The target is a DUF4926 domain-containing protein from Bacteroidota, or possibly one domain of it. Its binding site spans helices, strands and loops, and was paired here with a 63-residue minibinder built on two helices.

Target sequence: MITSIDFQNLTEDLKSYVLLNNGQHVAERGYGIYSIQLYAVYGFFVEVYYLPGSDEIDQIVAVNSSEVLELYLDSIDITDAYI

Starting binder sequence: MKLSEEEVRRKAREIKRDLLEGYFEVLEEVERKGLPPEVNREKGEKLTKAKDEAVRELKKEAQ

A model of the two together, with the target as the first chain:
């Protein structure tokens, strides 16, 4: 069990490893040209920014605010991509 | 009875809200109590299954 602060201090490779082994996908949203995937890990959320047209990760950011939920509610993808 | 695209979008938004608020509550509990990651996965799977069912029902109403 690690905190969001400990997670944020990890290298991107270690962040990816933690997400792969301990993360649970929750939702997704668009941001400009990026696809952002939301994961639940330990006691916090993590956002993964994917580059367009690939599975390359641009950044991985721990999120500890409920304000992030509003961003996912404004997504317009009604195809229910989460199914 | 068929739902309009606007109604489908609104209902889908409510399903997302329920899922995200549920996850937020689980994560708060895990952090506050120092619970192991397995609890996070177990409770999260229940939330996801509930979301999947709600989406399935919404698709039936949209047809």
């Amino acid at each position: 069990m690690i905190t969001s602060i400990d997670f944020q201090n990890l290298t991107e490779d270690l962040k990816s490893y933690v997400l792969l082994n301990n993360g649970q996908h929750v939702a997704e949203r668009g941001y400009g040209i990026y696809s952002i995937q939301l994961y639940a890990v330990y006691g916090f959320f993590v956002e993964v920014y994917y580059l367009p047209g690939s599975d390359e990760i641009d950044q991985i950011v721990a999120v500890n605010s409920s304000e992030v939920l509003e961003l996912y509610l404004d997504s317009i993808d009604i195809t229910d991509a989460y199914i | 009875m068929k739902l309009s695209e606007e109604e489908v979008r609104r209902k889908a938004r409510e399903i997302k809200r329920d899922l995200l608020e549920g996850y937020f509550e689980v994560l708060e509990e895990v952090e506050r109590k120092g619970l192991p990651p397995e609890v996070n996965r177990e409770k999260g799977e229940k939330l996801t299954k509930a979301k999947d069912e709600a989406v399935r029902e919404l698709k039936k109403e949209a047809q």

The site mixes nonpolar residues, such as V26, F45, L69 and L73, with polar ones, such as Q24 and D74. All structures and binding effects described here were computed, and none was measured. Each step mutated the parent sequence, meaning the best design up to that point, and compared the variant with it. Mutations always refer to the binder.

## Step 1: R13->D

R13, in the first helix, formed a salt bridge with target D74. By the model's reckoning, the R13->D variant was a weaker binder than the parent sequence, and it was dropped. It could not be placed reliably on the target, but an acid facing another acid would probably be repelled.

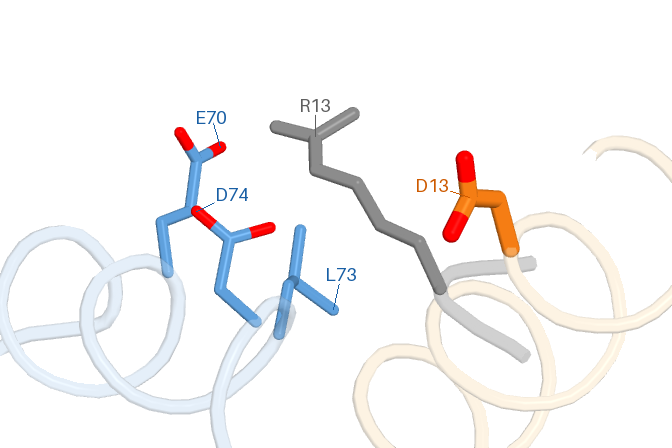
R13->D near target E70, L73 and D74, with the old side chain gray, the new one orange and target residues blue. These views use one predicted model apiece and draw its polar contacts as dashes; some don't hold up in repeat predictions, and the text doesn't count them.

## Step 2: P37->E

P37, in the second helix, rested against target M1 and Y42. The computed expectation was that P37->E greatly weakened binding, so proline stayed. No dependable complex emerged. A flexible, charged side chain may be a poor substitute for a compact ring against these largely nonpolar neighbors.

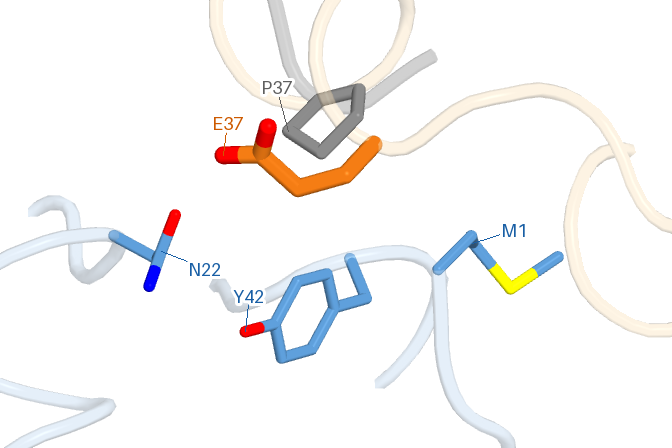
P37->E beside target M1, N22 and Y42.

## Step 3: Y23->N and L35->E

Y23, in the first helix, hydrogen-bonded to target Q24 and lay against Q24, V26, A40 and F45, while binder loop residue L35 grazed target M1. Compared with the parent sequence, Y23->N with L35->E was predicted to reduce affinity sharply, and both were discarded. The binding geometry was uncertain. Losing the ring's broad packing is a plausible cause, though the two effects cannot be separated.

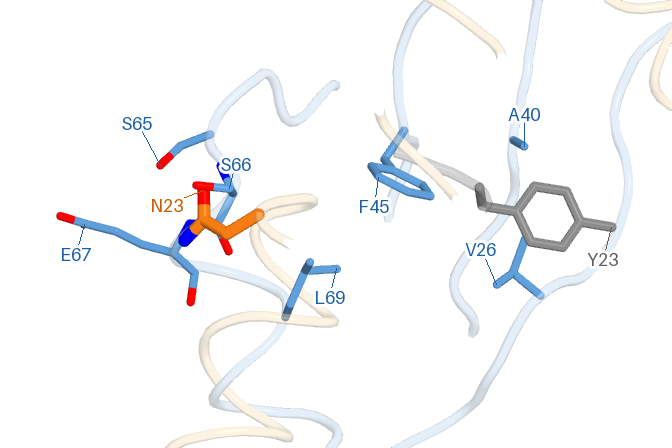
Y23->N, overlaid on the parent's pose, near target V26, A40, F45 and L69.

## Step 4: G44->A

G44, in the second helix, only brushed target Q24. In the model, G44->A looked like a worse binder than the parent sequence, so glycine was retained. Without a trustworthy structure the cause is unclear, although there may be little room here for even a methyl group.

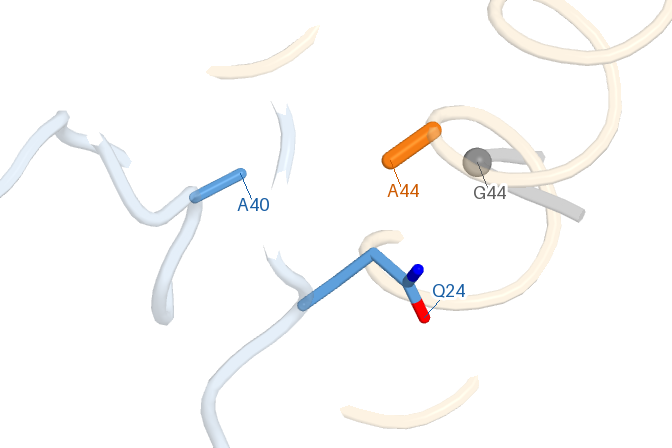
G44->A beside target Q24 and A40.

## Step 5: K16->M

K16, in the first helix, leaned on target L73. In comparison to the parent sequence, the binder carrying K16->M showed a large gain in predicted affinity and became the new parent.

M16 kept target L73 and also reached I76. Elsewhere, binder V8, R13 and V55 gained packing against target I78, D74 and I76, respectively, while binder L20 lost target Y72 and binder F24 lost target S66. Methionine offers much of lysine's reach without a charge to bury, which probably suited this nonpolar patch.

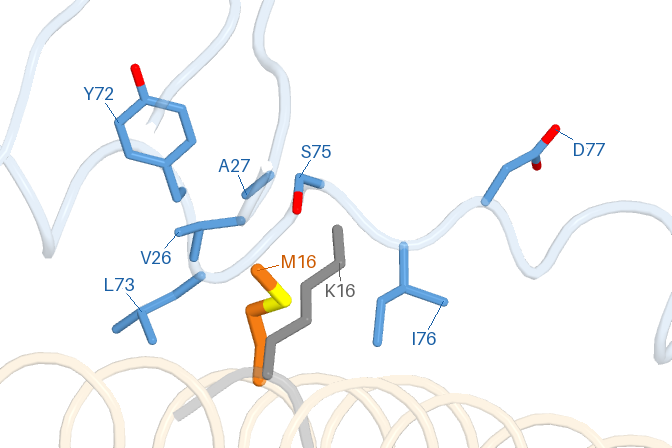
K16->M among target Y72, L73 and I76.

## Step 6: Y23->F and E31->I

Y23 lay across the target's strands and hydrogen-bonded to its Q24, while binder E31, farther along the first helix, skimmed target M1 and G43. The computed verdict on Y23->F with E31->I was strongly destabilizing for binding, and neither was kept. No reliable arrangement was found. Phenylalanine lacks tyrosine's hydrogen-bonding hydroxyl, which may have mattered, but the isoleucine could also have been responsible.

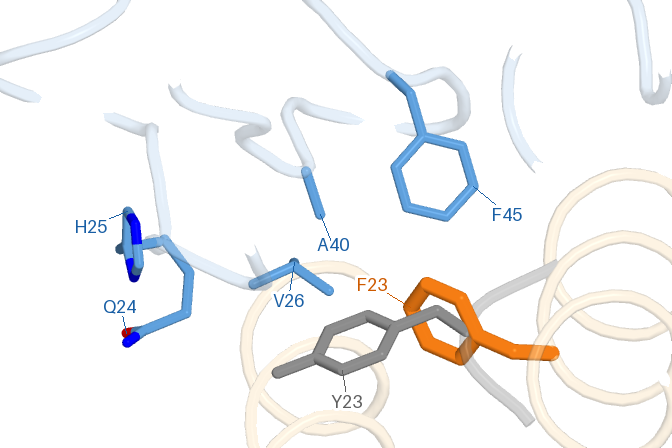
Y23->F near target Q24, V26, A40 and F45.

## Step 7: A12->L

A12, in the first helix, sat against target I76. By the model's reckoning, the A12->L variant bound about as well as the parent sequence, which stayed in place. L12 touched both I76 and I78 of the target, but binder I15 lost its contact with that I76. The gain and loss may have cancelled out.

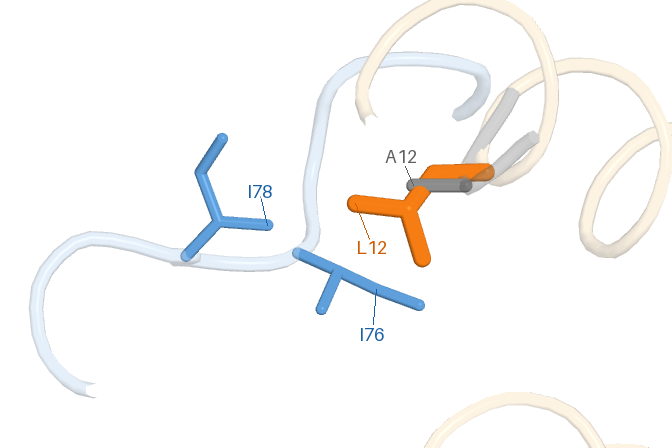
A12->L beside target I76 and I78.

## Step 8: L20->P

L20, midway along the first helix, packed against target L69. The prediction was that L20->P severely weakened binding, and it was rejected. The variant had no well-defined bound position. Proline cannot donate a backbone hydrogen bond and tends to kink helices, so it probably distorted the main binding helix.

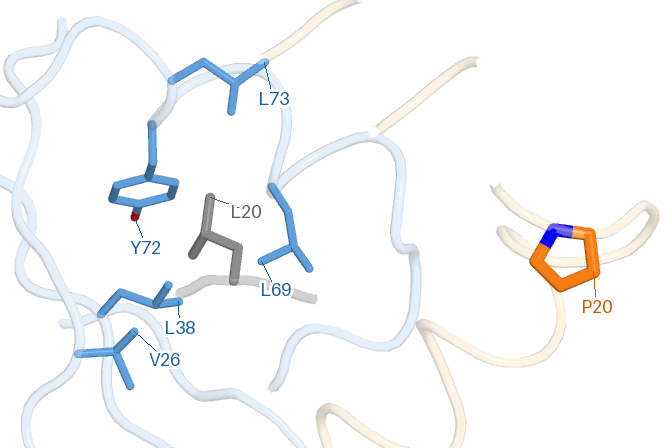
L20->P, overlaid on the parent's pose, near target L69, Y72 and L73.

## Step 9: R9->K and I15->A

In the first helix, R9 contacted target I78, and I15 contacted target I76. Relative to the parent sequence, R9->K with I15->A was predicted to reduce affinity greatly, so the pair was set aside.

K9 scarcely reached target I78, A15 made no consistent contact, and binder V30 lost target Y42. The smaller side chains probably covered the target's loop isoleucines less well, though neither mutation was tested alone.

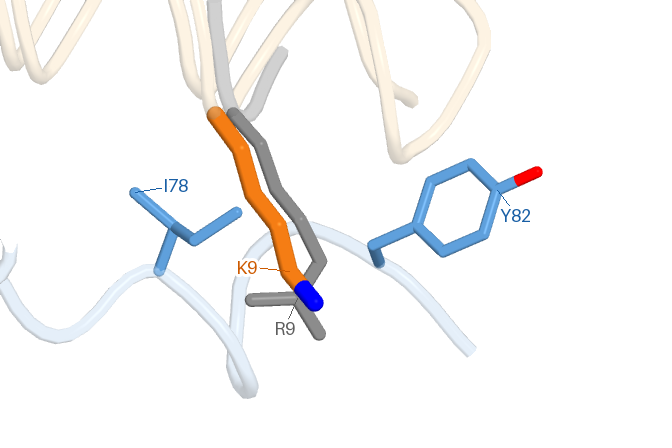
R9->K beside target I78 and Y82.

## Step 10: Y23->M

Y23->M, made alone, replaced the tyrosine that contacted target Q24, V26, A40 and F45. The modelled variant looked like a worse binder than the parent sequence and was not adopted.

M23 retained target V26 and F45 but lost A40 and Q24, including the hydrogen bond. Binder L19 picked up target V26, and binder V30 lost target Y42. Methionine apparently supplied only part of what a ring with a polar tip had provided.

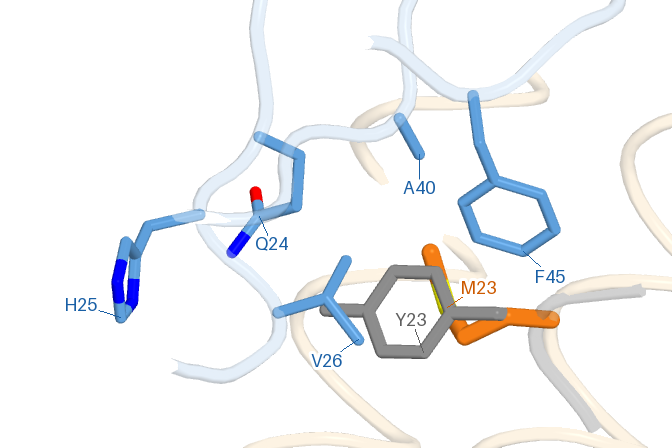
Y23->M among target Q24, V26, A40 and F45.

## Step 11: A62->E

A62, at the end of the second helix, made glancing contact with target A81. Against the parent sequence, the binder carrying A62->E showed a large loss of computed affinity, and alanine remained. There was no dependable structure to explain this, although repulsion from nearby target D80 is one possibility.

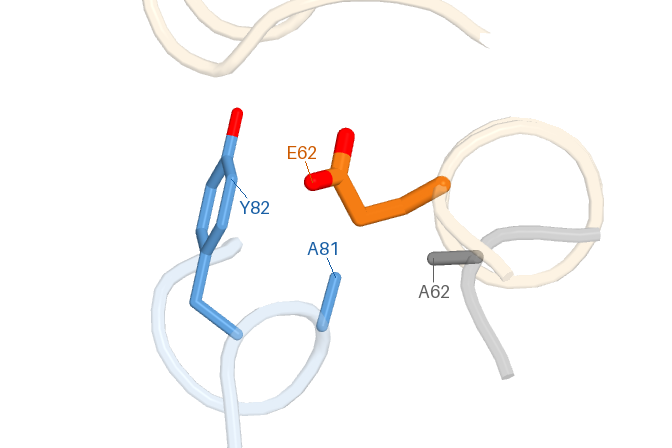
A62->E beside target A81 and Y82.

## Step 12: F24->M

F24, in the first helix, rested on target F45. The model judged F24->M stabilizing for binding, and the mutation joined the parent sequence.

M24 kept target F45 and added S65 and L69, while binder L20 gained target V68 and regained Y72. A flexible side chain may have fitted between the target's strand and helix better than a rigid ring, letting the neighboring leucine settle in too.

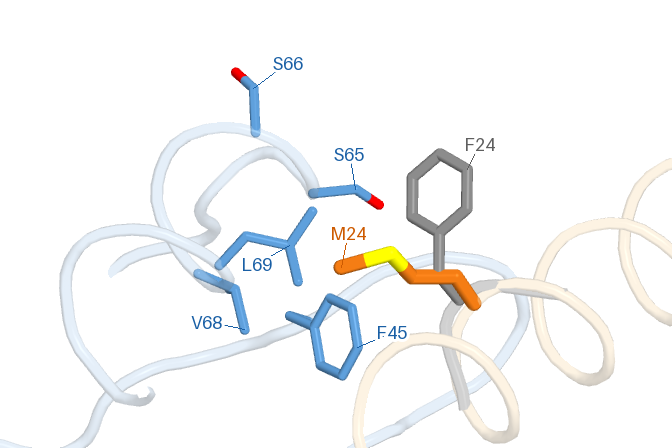
F24->M among target F45, S65 and L69.

## Step 13: K59->W

K59, in the second helix, hydrogen-bonded to the backbone of target D77, formed a salt bridge with D80 and packed against D80 and A81. By the model's reckoning, K59->W was about as good a binder as the parent sequence, so lysine stayed.

W59 lay against target I76, I78, D80 and A81, while binder V55 lost target I76. The added nonpolar packing seems to have roughly repaid the lost interactions.

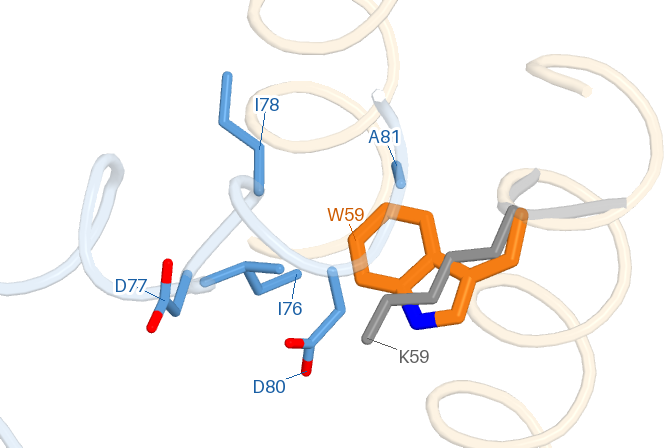
K59->W near target I76, D77, I78, D80 and A81.

## Step 14: Q63->Y

Q63, the binder's C-terminal residue, lightly touched target D80 and A81. Q63->Y was expected from the modelling to weaken binding and was left behind. Y63 additionally reached target Y82 and I83, but all its contacts were faint, and binder V30 lost target M1. These changes do not clearly explain the decline.

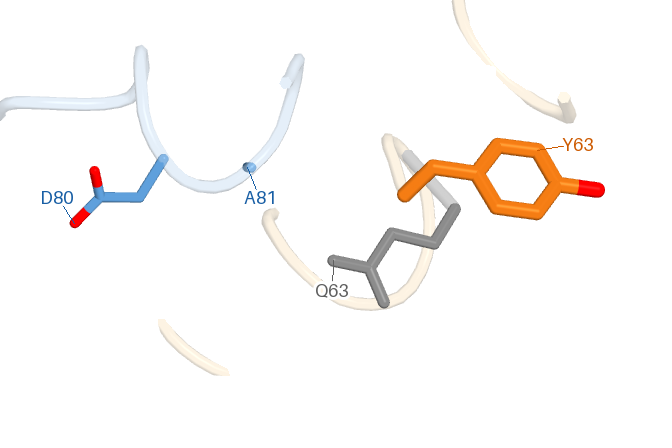
Q63->Y beside target D80 and A81.

## Step 15: N40->L and R41->W

In the second helix, N40 and R41 hydrogen-bonded to the target backbone at Y42 and N21, respectively. Compared with the parent sequence, N40->L with R41->W was predicted to enhance affinity, and both were carried forward.

L40 nestled against target Q24, A40 and V41. W41 rested on target N22 and hydrogen-bonded to the backbone of G23. Binder E31 gained target G43, while binder V30 and K59 lost target M1 and A81, respectively. The pair probably buried more surface while still offering a hydrogen bond, but neither mutation can be credited alone.

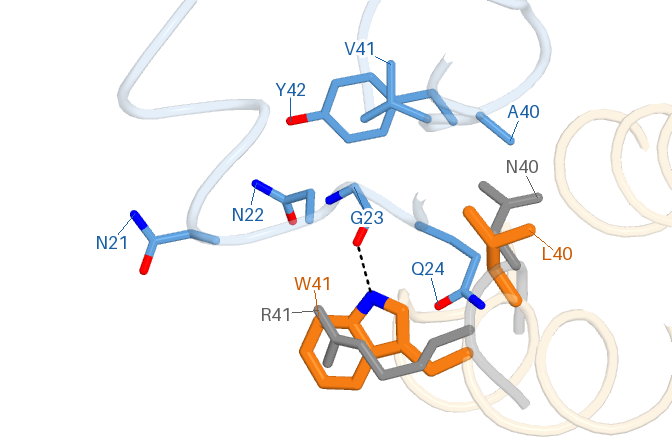
N40->L and R41->W near target N22, G23, Q24, A40 and V41.

## Step 16: Y23->S and L27->A

Y23 held its hydrogen bond and packing on the target's strands, and L27, one helical turn away, contacted target A40, G43, F44 and F45. With Y23->S and L27->A, the modelled variant looked like a far worse binder than the parent sequence and was discarded.

S23 retained only target V26, and A27 merely grazed target A40, V41 and Y42. Binder I15 and L20 also lost packing. New contacts, including a salt bridge from binder R13 to target E70, did not compensate. Shrinking both side chains probably hollowed out the interface.

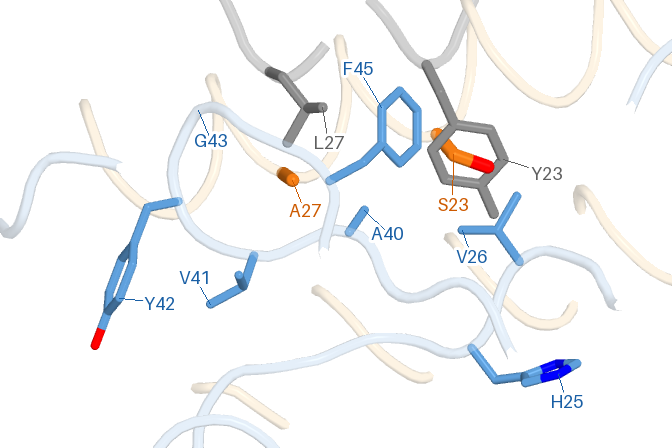
Y23->S and L27->A near target V26, A40, G43 and F45.

## Step 17: R17->F

R17, in the first helix, lay against target L73. In comparison to the parent sequence, the binder carrying R17->F showed essentially no change in predicted affinity, and arginine was kept. F17 touched target L69 as well as L73. Since binder L20 and M24 already contacted that L69, further coverage may have added little.

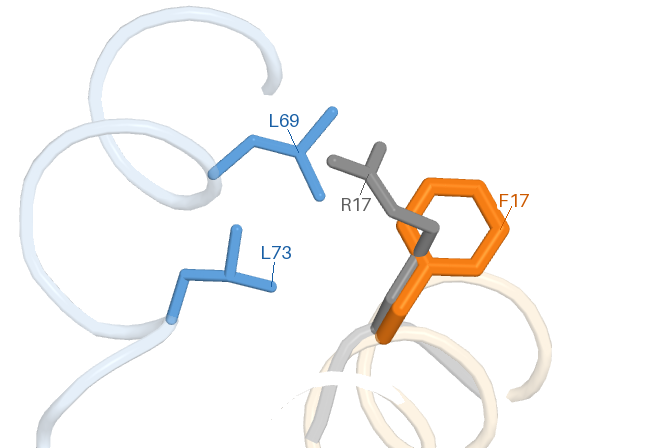
R17->F beside target L69 and L73.

## Step 18: R13->N

R13 now packed against target L73 and D74, keeping its salt bridge to the latter. The computed verdict on R13->N was roughly neutral for binding, leaving the parent sequence unchanged.

N13 preserved the packing without the salt bridge, and binder R9 gained hydrogen bonds to the target backbone at D74 and I76. Read alongside step 1, which had a different parent, this suggests that avoiding a negative charge mattered more than keeping a positive one.

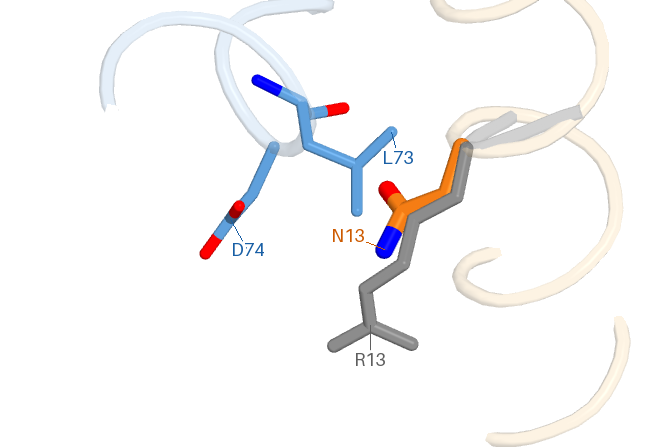
R13->N beside target L73 and D74.

## Step 19: L27->S and W41->T

L27 sat against target A40, G43, F44 and F45, while binder W41 engaged target N22 and G23. By the model's reckoning, L27->S with W41->T made a far weaker binder than the parent sequence, and neither was retained.

S27 hydrogen-bonded to the backbone of target G43, and T41 hardly reached target Q24. Neighboring packing shifted, and binder Y23 lost its hydrogen bond to that Q24. The two small polar residues probably could not replace the lost bulk, though their separate shares are unknown.

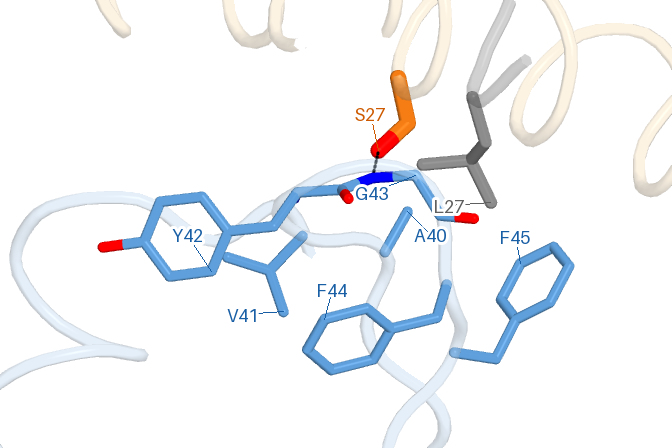
L27->S near target A40, G43, F44 and F45.

## The resulting design

The best design came from step 15 and carried K16->M, F24->M, N40->L and R41->W. It was predicted to bind far better than the starting binder, with a confidently modelled interface.

Final binder sequence: MKLSEEEVRRKAREIMRDLLEGYMEVLEEVERKGLPPEVLWEKGEKLTKAKDEAVRELKKEAQ

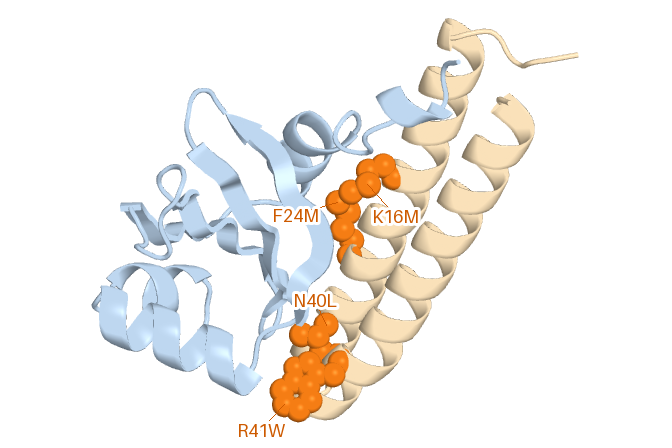
The whole final complex, with the target pale blue, the binder pale orange and side chains that differ from the start as orange spheres.

The predictions favor a long, mostly nonpolar face on the binder's first helix. Methionine suits position 16, against target Y72, L73 and I76, and position 24, against target F45, S65 and L69, with binder L20 between them. On the target's strands, tyrosine at binder position 23 supplies both packing and a hydrogen bond, and no variant replacing it did as well. Evidence from paired mutations also supports leucine at 27, leucine and tryptophan at 40 and 41, and keeping R9 and I15 against the target's loop isoleucines.

Binder positions 12, 17 and 59 tolerated larger or more nonpolar side chains without a predicted benefit, and position 13 accepted a neutral polar one. The predictions disfavor acids at 13, 37 and 62, proline at 20, alanine in place of G44, tyrosine at 63, and shrinking the large side chains at the center of the interface.